The target, an ankyrin from Micromonosporaceae, posed a problem of mixed chemistry: a loop tryptophan lay among charged residues of both signs. A binder had to cover a broad aromatic ring while accommodating arginines and carboxylates, which are costly to pull out of water. None of these binders was made or assayed; structures and outcomes alike were computed.

Target sequence: MIDVSGDFEIHLTVEAAAADRTATFAEQHGLKYSHIVLDQALSPTQPMLTLSGRGGREAQAELARRWVRDLRAADLHVRRVKIEATPWSRGVPQTDSEAAADPPERYFEHHVKLLLPDAGGERLAAVTELVLPHHARLSRNARRHRTDGSEERFVTQRCHGVGQPTARARLDNLIAALRGAGHEVAEVEAEYVVSDSALDLDHGWLTSGGRDATPPPATRTA

Starting minibinder, 65 residues: MDMVKFVFRSDDGRVFEFEYLPEMVEEVLEYYKRKYRDELTDEELERFEREFRERYEETMRELRR

Backbone model:
């Protein structure tokens, strides 16, 4: 089994109270800063730094660890570290058998941007019900309001324990369901999440010794 | 696994290297066009797409042999 290598993004979520200081840190260090739409529906928008990198997963984990330390030295406390590879990277499982051999905390994640012309509560509830069978969630907040009065929202789908072709088929099924219900799909992104951890309660998931502070991904109870 | 390998050199001399599964060519192209929109000029992005597709087609001919 080949470990994952290719193009990565590292997302460092900082506590909300530090948004202005985080933006200043990002400018000083040449990092991308955003109040990103969160991948989970439970939290308000939080300040996030994004790093792009290329190489092996372990090198990306080391890079993330160095930035977490630098942020902490600037009194900026990272709450979550997420490391994502492109789905075409080496070592991303291309069969379900390969996925079964990978660490269970890794998964494919898809973001489908919807344009919703009038996002009243009934429409949002209908979309929420529509996407649940696809292991997907509608974001709690609009990403953006457009000048024509519509709003943008993300549907986030997670695919555990499957290879890339199976994950893509599930994405295609989700998109077909959304379009079949009359919804406009504006953008689709696909990622392979190699690490997703909360650091606020644990002593650093990137320390040596193989410890992973990442809690298991949230899953539906059976 | 047969991957497409592509190298792009910007007008200012930066080198970008890419490796991807051939069956994902359109998704890959769109991803990197978005990623580099603010790093490359419009002319460079047009050249990037042209060279990207040329390398893909060359690779596909090689794989059929």
């Amino acid at each position: 089994m080949i470990d994952v290598s290719g193009d990565f993004e590292i997302h460092l979520t900082v506590e909300a109270a530090a948004a202005d200081r985080t933006a200043t840190f990002a400018e000083q260090h040449g990092l991308k800063y955003s109040h990103i739409v969160l991948d989970q529906a439970l939290s308000p928008t939080q300040p996030m730094l994004t790093l792009s990198g290329r190489g092996g997963r372990e090198a990306q984990a080391e890079l993330a660890r160095r930035w977490v330390r630098d942020l902490r030295a600037a009194d900026l406390h990272v709450r979550r570290v997420k490391i994502e590879a492109t789905p075409w990277s080496r070592g991303v499982p291309q069969t379900d058998s390969e996925a079964a051999a990978d660490p269970p905390e890794r998964y494919f994640e898809h973001h489908v941007k919807l344009l919703l012309p009038d996002a009243g509560g009934e429409r949002l509830a209908a979309v929420t019900e529509l996407v649940l069978p696809h292991h997907a969630r509608l974001s709690r907040n609009a990403r953006r309001h457009r000048t024509d009065g519509s709003e943008e929202r993300f549907v986030t789908q997670r695919c555990h324990g499957v290879g890339q072709p199976t994950a893509r088929a599930r994405l295609d099924n989700l998109i077909a369901a959304l379009r079949g219900a009359g919804h406009e799909v504006a953008e689709v992104e696909a990622e392979y999440v190699v690490s997703d951890s909360a650091l606020d309660l644990d002593h650093g998931w990137l320390t040596s010794g193989g410890r992973d502070a990442t809690p298991p991904p949230a899953t539906r109870t059976a | 696994m047969d991957m497409v390998k592509f190298v792009f050199r910007s007008d200012d001399g930066r080198v970008f290297e890419f490796e991807y599964l051939p069956e994902m060519v359109e998704e890959v192209l769109e991803y990197y066009k978005r990623k580099y929109r603010d790093e490359l000029t419009d002319e460079e992005l047009e050249r990037f797409e042209r060279e990207f597709r040329e390398r893909y087609e060359e690779t596909m001919r090689e794989l059929r042999r």

In the starting model, binder residues Y20, L21, M24, V28, Y31 and Y32 surrounded target W88, while binder E17 made a backbone hydrogen bond to target R54. All mutations were made on the incumbent, the best binder so far.

## Design 1: E19I, L21Q, Y31W

Binder E19, on the second strand, formed a salt bridge with target R90. Loop residue L21 touched target W88 and Q94, and Y31, on the first helix, lay against target T86 and W88.

The modelled interface deteriorated sharply, leaving no reliable placement for the binder. Losing the salt bridge may have contributed, but the three effects could not be separated.

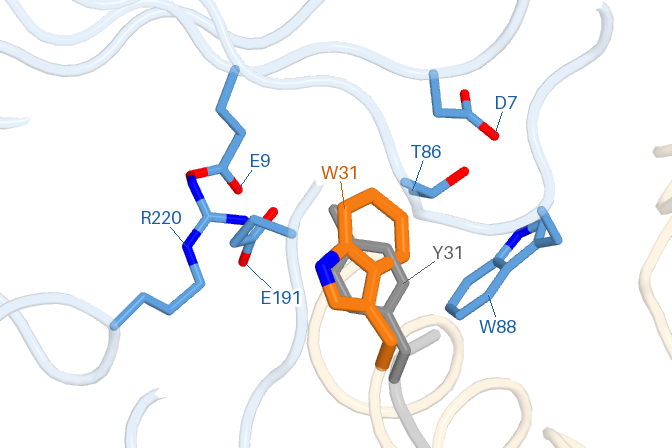
Y31W, with the old side chain gray, the new one orange, and target residues including T86 and W88 blue. The close-ups each come from a single predicted structure, whose polar contacts are dashed; some don't hold up in repeat predictions, and the text doesn't count them.

## Design 2: E19Q, Y20M, Y32W

These mutations neutralized the partner of target R90 and replaced two tyrosines touching target W88. One of them, Y32, also hydrogen-bonded to target D7.

A large predicted loss followed, and the binding mode became uncertain. Methionine and tryptophan are hydrophobic, but perhaps could not stand in for tyrosine's shape and hydroxyl.

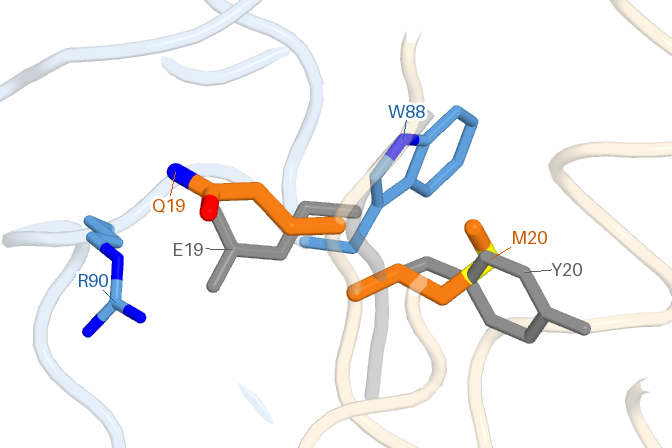
E19Q and Y20M laid onto the earlier pose, beside target W88 and R90.

## Design 3: Y20F, M24D, V28A

Binder Y20 and V28 both rested on target W88, while loop residue M24 lay against target P87, W88 and Q164.

The combination was predicted to be strongly deleterious. No dependable complex emerged, possibly because adding a charge and shortening a side chain spoiled the packing around the tryptophan.

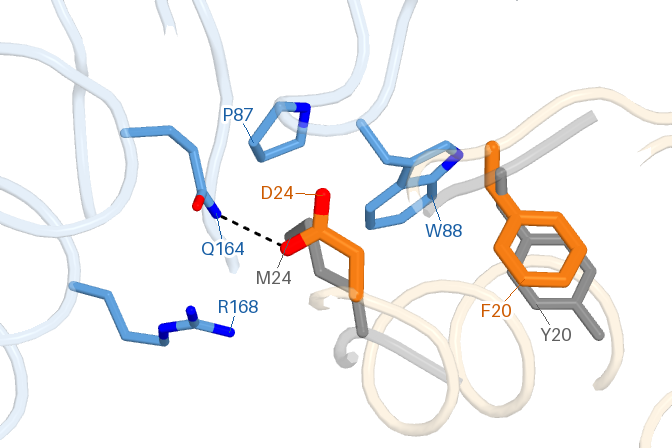
M24D and Y20F with target P87, W88, Q164 and R168.

## Design 4: Y20F, M24E, Y32K

Y20F removed a hydroxyl, while M24E and Y32K introduced charges. All three original residues touched target W88, with Y32 also bonding to target D7.

Predicted binding was much weaker, with no trustworthy pose. The cost of stripping water from charges beside the ring was a plausible cause. Y20F was never tried alone, so its share remained unknown.

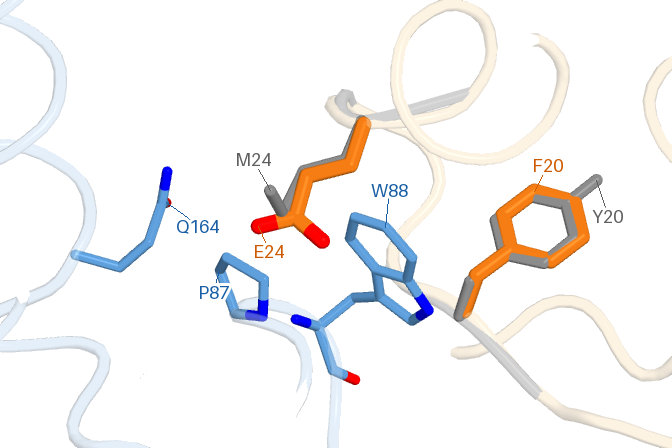
M24E and Y20F superimposed on the earlier pose, near target P87, W88 and Q164.

## Design 5: E19Q

Here only the glutamate paired with target R90 changed, becoming an amide of similar size.

The modelled interface deteriorated, and the binder's placement became doubtful. Glutamine can hydrogen-bond but cannot form a salt bridge, which suggested that the charge itself mattered. The starting binder remained the incumbent.

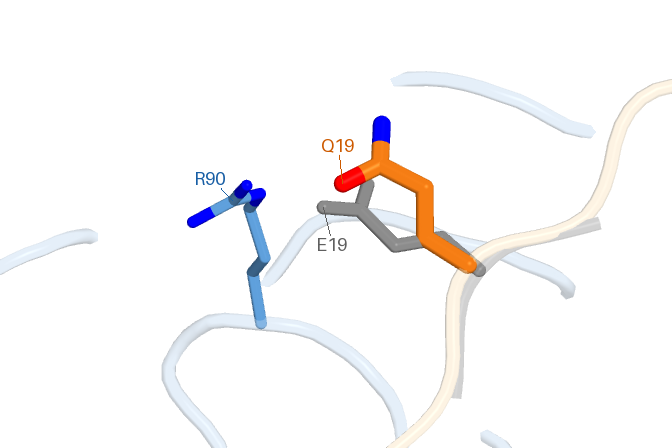
E19Q laid onto the earlier pose, next to target R90.

## Design 6: M3R

Arginine replaced a loop methionine near the binder's amino terminus that only grazed target W88 and R90.

The predicted gain was large, and this design became the incumbent. R3 hydrogen-bonded to the backbone of target W88 and lay against target R90. Those contacts apparently outweighed the repulsion between nearby positive charges; arginine's flat, charge-spreading end group can tolerate such closeness.

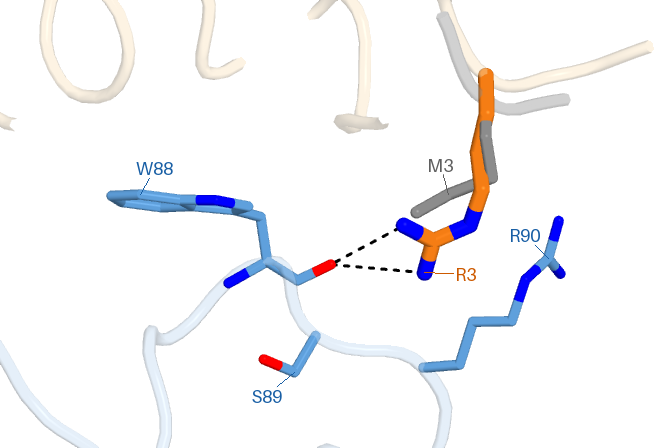
M3R with target W88, S89 and R90.

## Design 7: R3K, L21F, Y31F

In the new incumbent, R3 engaged target W88 and R90, L21 touched target Q94, and Y31 covered target T86 and W88.

Predicted binding fell steeply. K3 kept the backbone hydrogen bond but no longer leaned on target R90, while F21 added contacts with target W88 and Q164, and F31 with target D7. Elsewhere, binder E19 lost its salt bridge to target R90, and binder E27 came away from target W88. The extra aromatic contacts seemingly could not repay these losses.

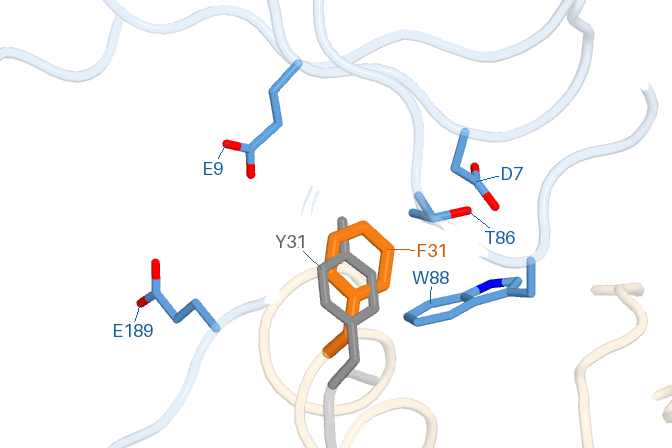
Y31F among target D7, E9, T86, W88 and E189.

## Design 8: M24E

Glutamate alone replaced the methionine nestled against target P87, W88 and Q164.

This was predicted to be highly deleterious, and the binder found no convincing position. A carboxylate probably suited the proline and tryptophan surfaces poorly, consistent with designs 3 and 4.

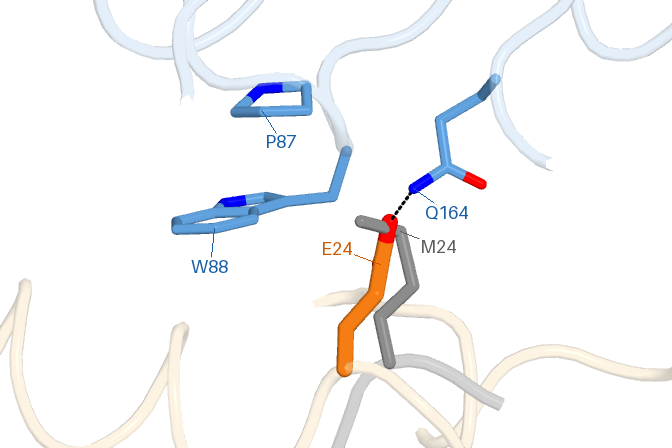
M24E beside target P87, W88 and Q164.

## Design 9: E19Y, E27M, Y31I

Binder E19 and E27 paired with target R90 and R168, respectively. E27 also touched target W88, as did Y31.

The result was a large predicted loss without a credible pose. Removing both acids was a likely cause, although losing the ring at position 31 could also have mattered.

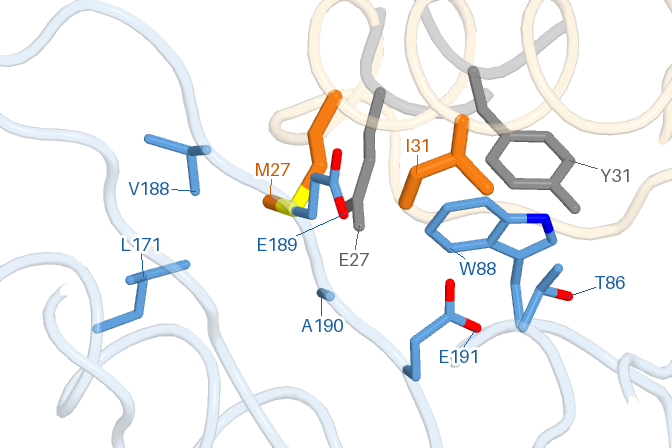
E27M and Y31I with target residues including T86, W88 and A190.

## Design 10: Y32L

Leucine replaced the helix tyrosine that hydrogen-bonded to target D7 and packed against both it and target W88.

Predicted binding was weaker. L32 made no lasting contact with the target, presumably because it lacked tyrosine's reach and hydroxyl.

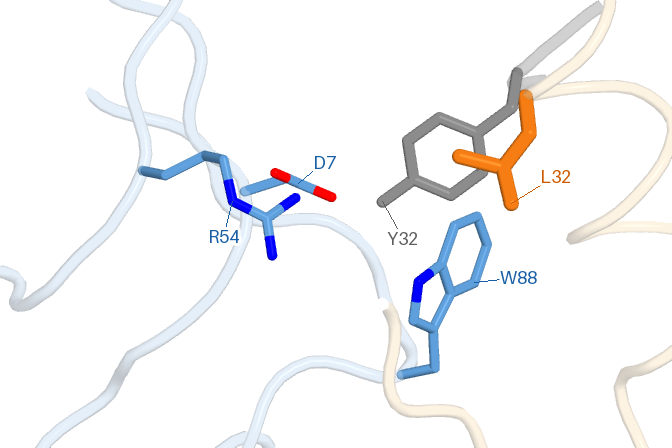
Y32L with target D7, R54 and W88.

## Design 11: E19D, R34K, D38H

Two mutations shortened side chains while preserving charge: E19 had paired with target R90, and helix residue R34 with target E189. D38, farther along that helix, had no persistent target contact.

The modelled interface improved, and all three mutations joined M3R in the incumbent. D19 retained its salt bridge, K34 paired with target E187 as well as E189, and H38 remained out of steady contact. The lysine's broader pairing offered a plausible explanation, but no design isolated it.

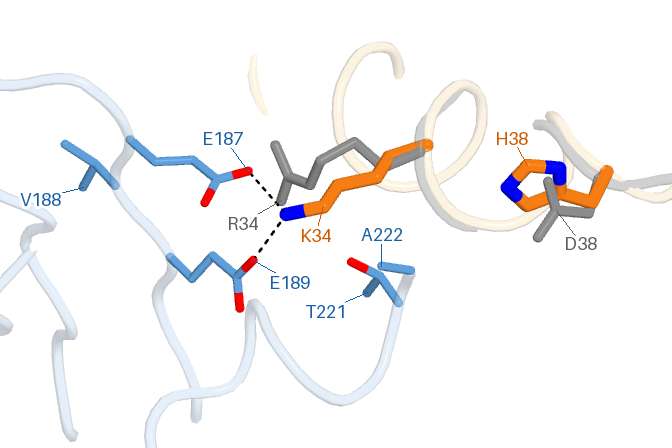
R34K and D38H with target residues including E187, E189 and T221.

## Design 12: R3W, Y31A, K35S

Binder R3 bonded to the backbone of target W88, Y31 lay on target T86 and W88, and helix residue K35 merely brushed target S52.

The modelled interface deteriorated severely, and no pose could be trusted. Losing arginine's hydrogen bond, tyrosine's broad surface, or both could have accounted for this.

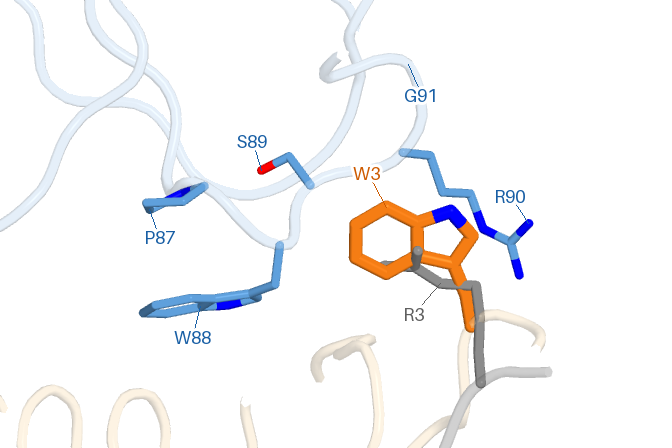
R3W overlaid on the earlier pose, along target residues P87 to G91.

## Design 13: D19Y, Y20F, E27M

The acids paired with target R90 and R168 were again replaced, this time along with the strand tyrosine resting on target W88.

Binding was predicted to be far weaker. Y19 and F20 scarcely reached target W88, and M27 touched target A190. Binder L21 regained target W88, K35 paired with target D7, and K5 was no longer near the like charge of target R90. These changes apparently could not offset the lost salt bridges and packing.

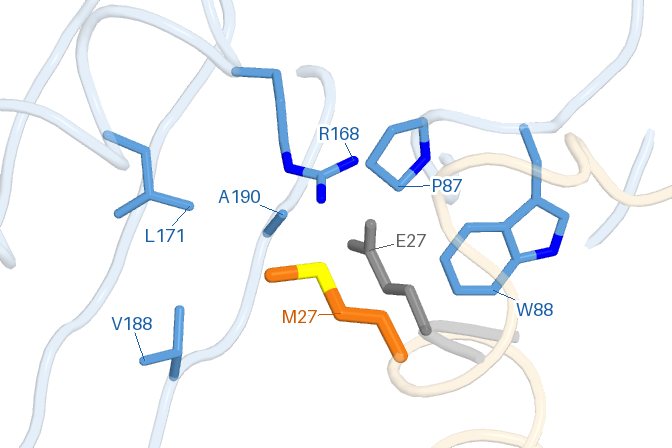
E27M with target residues including W88, R168 and A190.

## Design 14: E27K

This mutation reversed the charge of the helix residue that touched target W88 and paired with target R168.

The predicted loss was large, and the docking became unreliable. Attraction had probably turned into repulsion, although the E27M designs hinted that simply losing the acid was also costly.

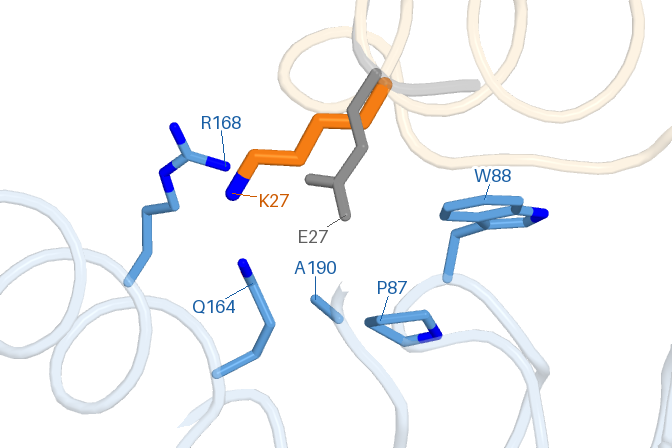
E27K laid onto the earlier pose, with target residues including W88 and R168.

## Design 15: R37F

Phenylalanine replaced a helix arginine that only skimmed target T221 and A222.

The mutation was predicted to be neutral and was not kept. F37 found no stable partner, suggesting that this position contributed little.

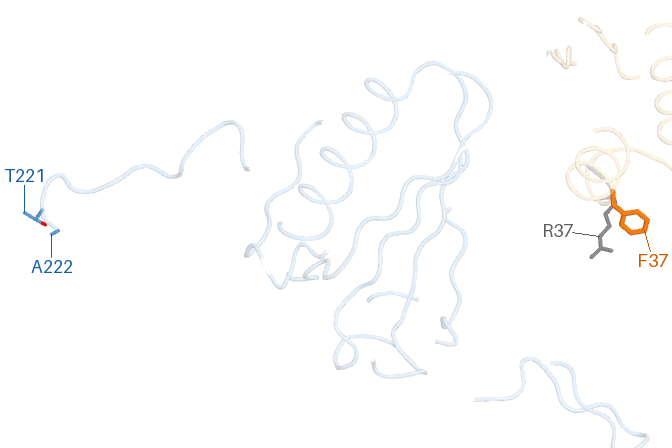
R37F with target T221 and A222.

## Design 16: L21M

The loop leucine touching target Q94 became a more flexible methionine.

Predicted binding was essentially unchanged, so the incumbent stood. M21 rested on target W88 instead, apparently an even trade.

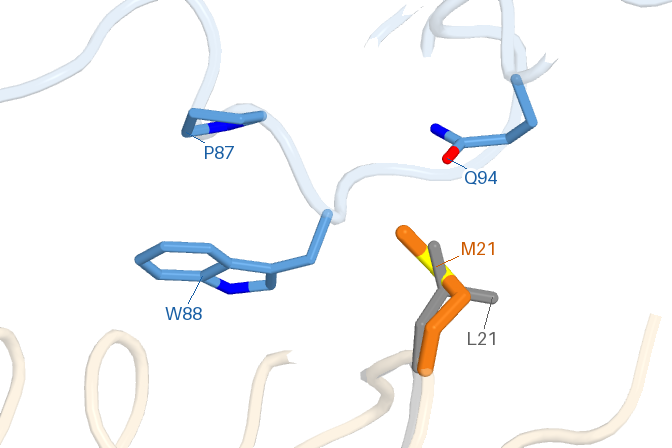
L21M with target P87, W88 and Q94.

## What the predictions favored

Design 11 was the best overall, carrying M3R, E19D, R34K and D38H. Its interface was confidently modelled, and its predicted binding was much stronger than the starting binder's.

Final sequence: MDRVKFVFRSDDGRVFEFDYLPEMVEEVLEYYKKKYRHELTDEELERFEREFRERYEETMRELRR

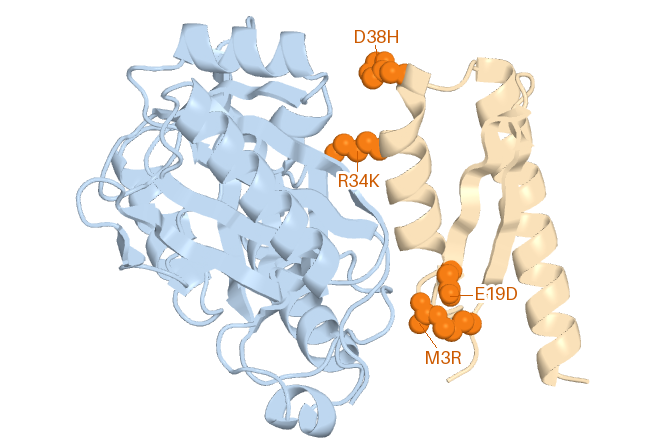
The final complex, with the target pale blue, the binder pale orange, and side chains that differ from the start as orange spheres.

The predictions favored surrounding target W88 with aromatic and nonpolar binder residues: Y20, M24, V28, Y31 and Y32. Single mutations supported methionine over an acid at position 24, and a tyrosine reaching target D7 over leucine at 32. The other three were changed only in combinations.

Around that core, the models preferred arginine at binder position 3, bonded to the target backbone, and acids at 19 and 27, facing target R90 and R168. Lysine at 34 complemented target E187 and E189, while positions 21 and 37 each tolerated a substitution. The changes to avoid were placing an acid at 24, shrinking the helix tyrosines, and removing or reversing the charges paired with the target's arginines, even in exchange for more hydrophobic surface.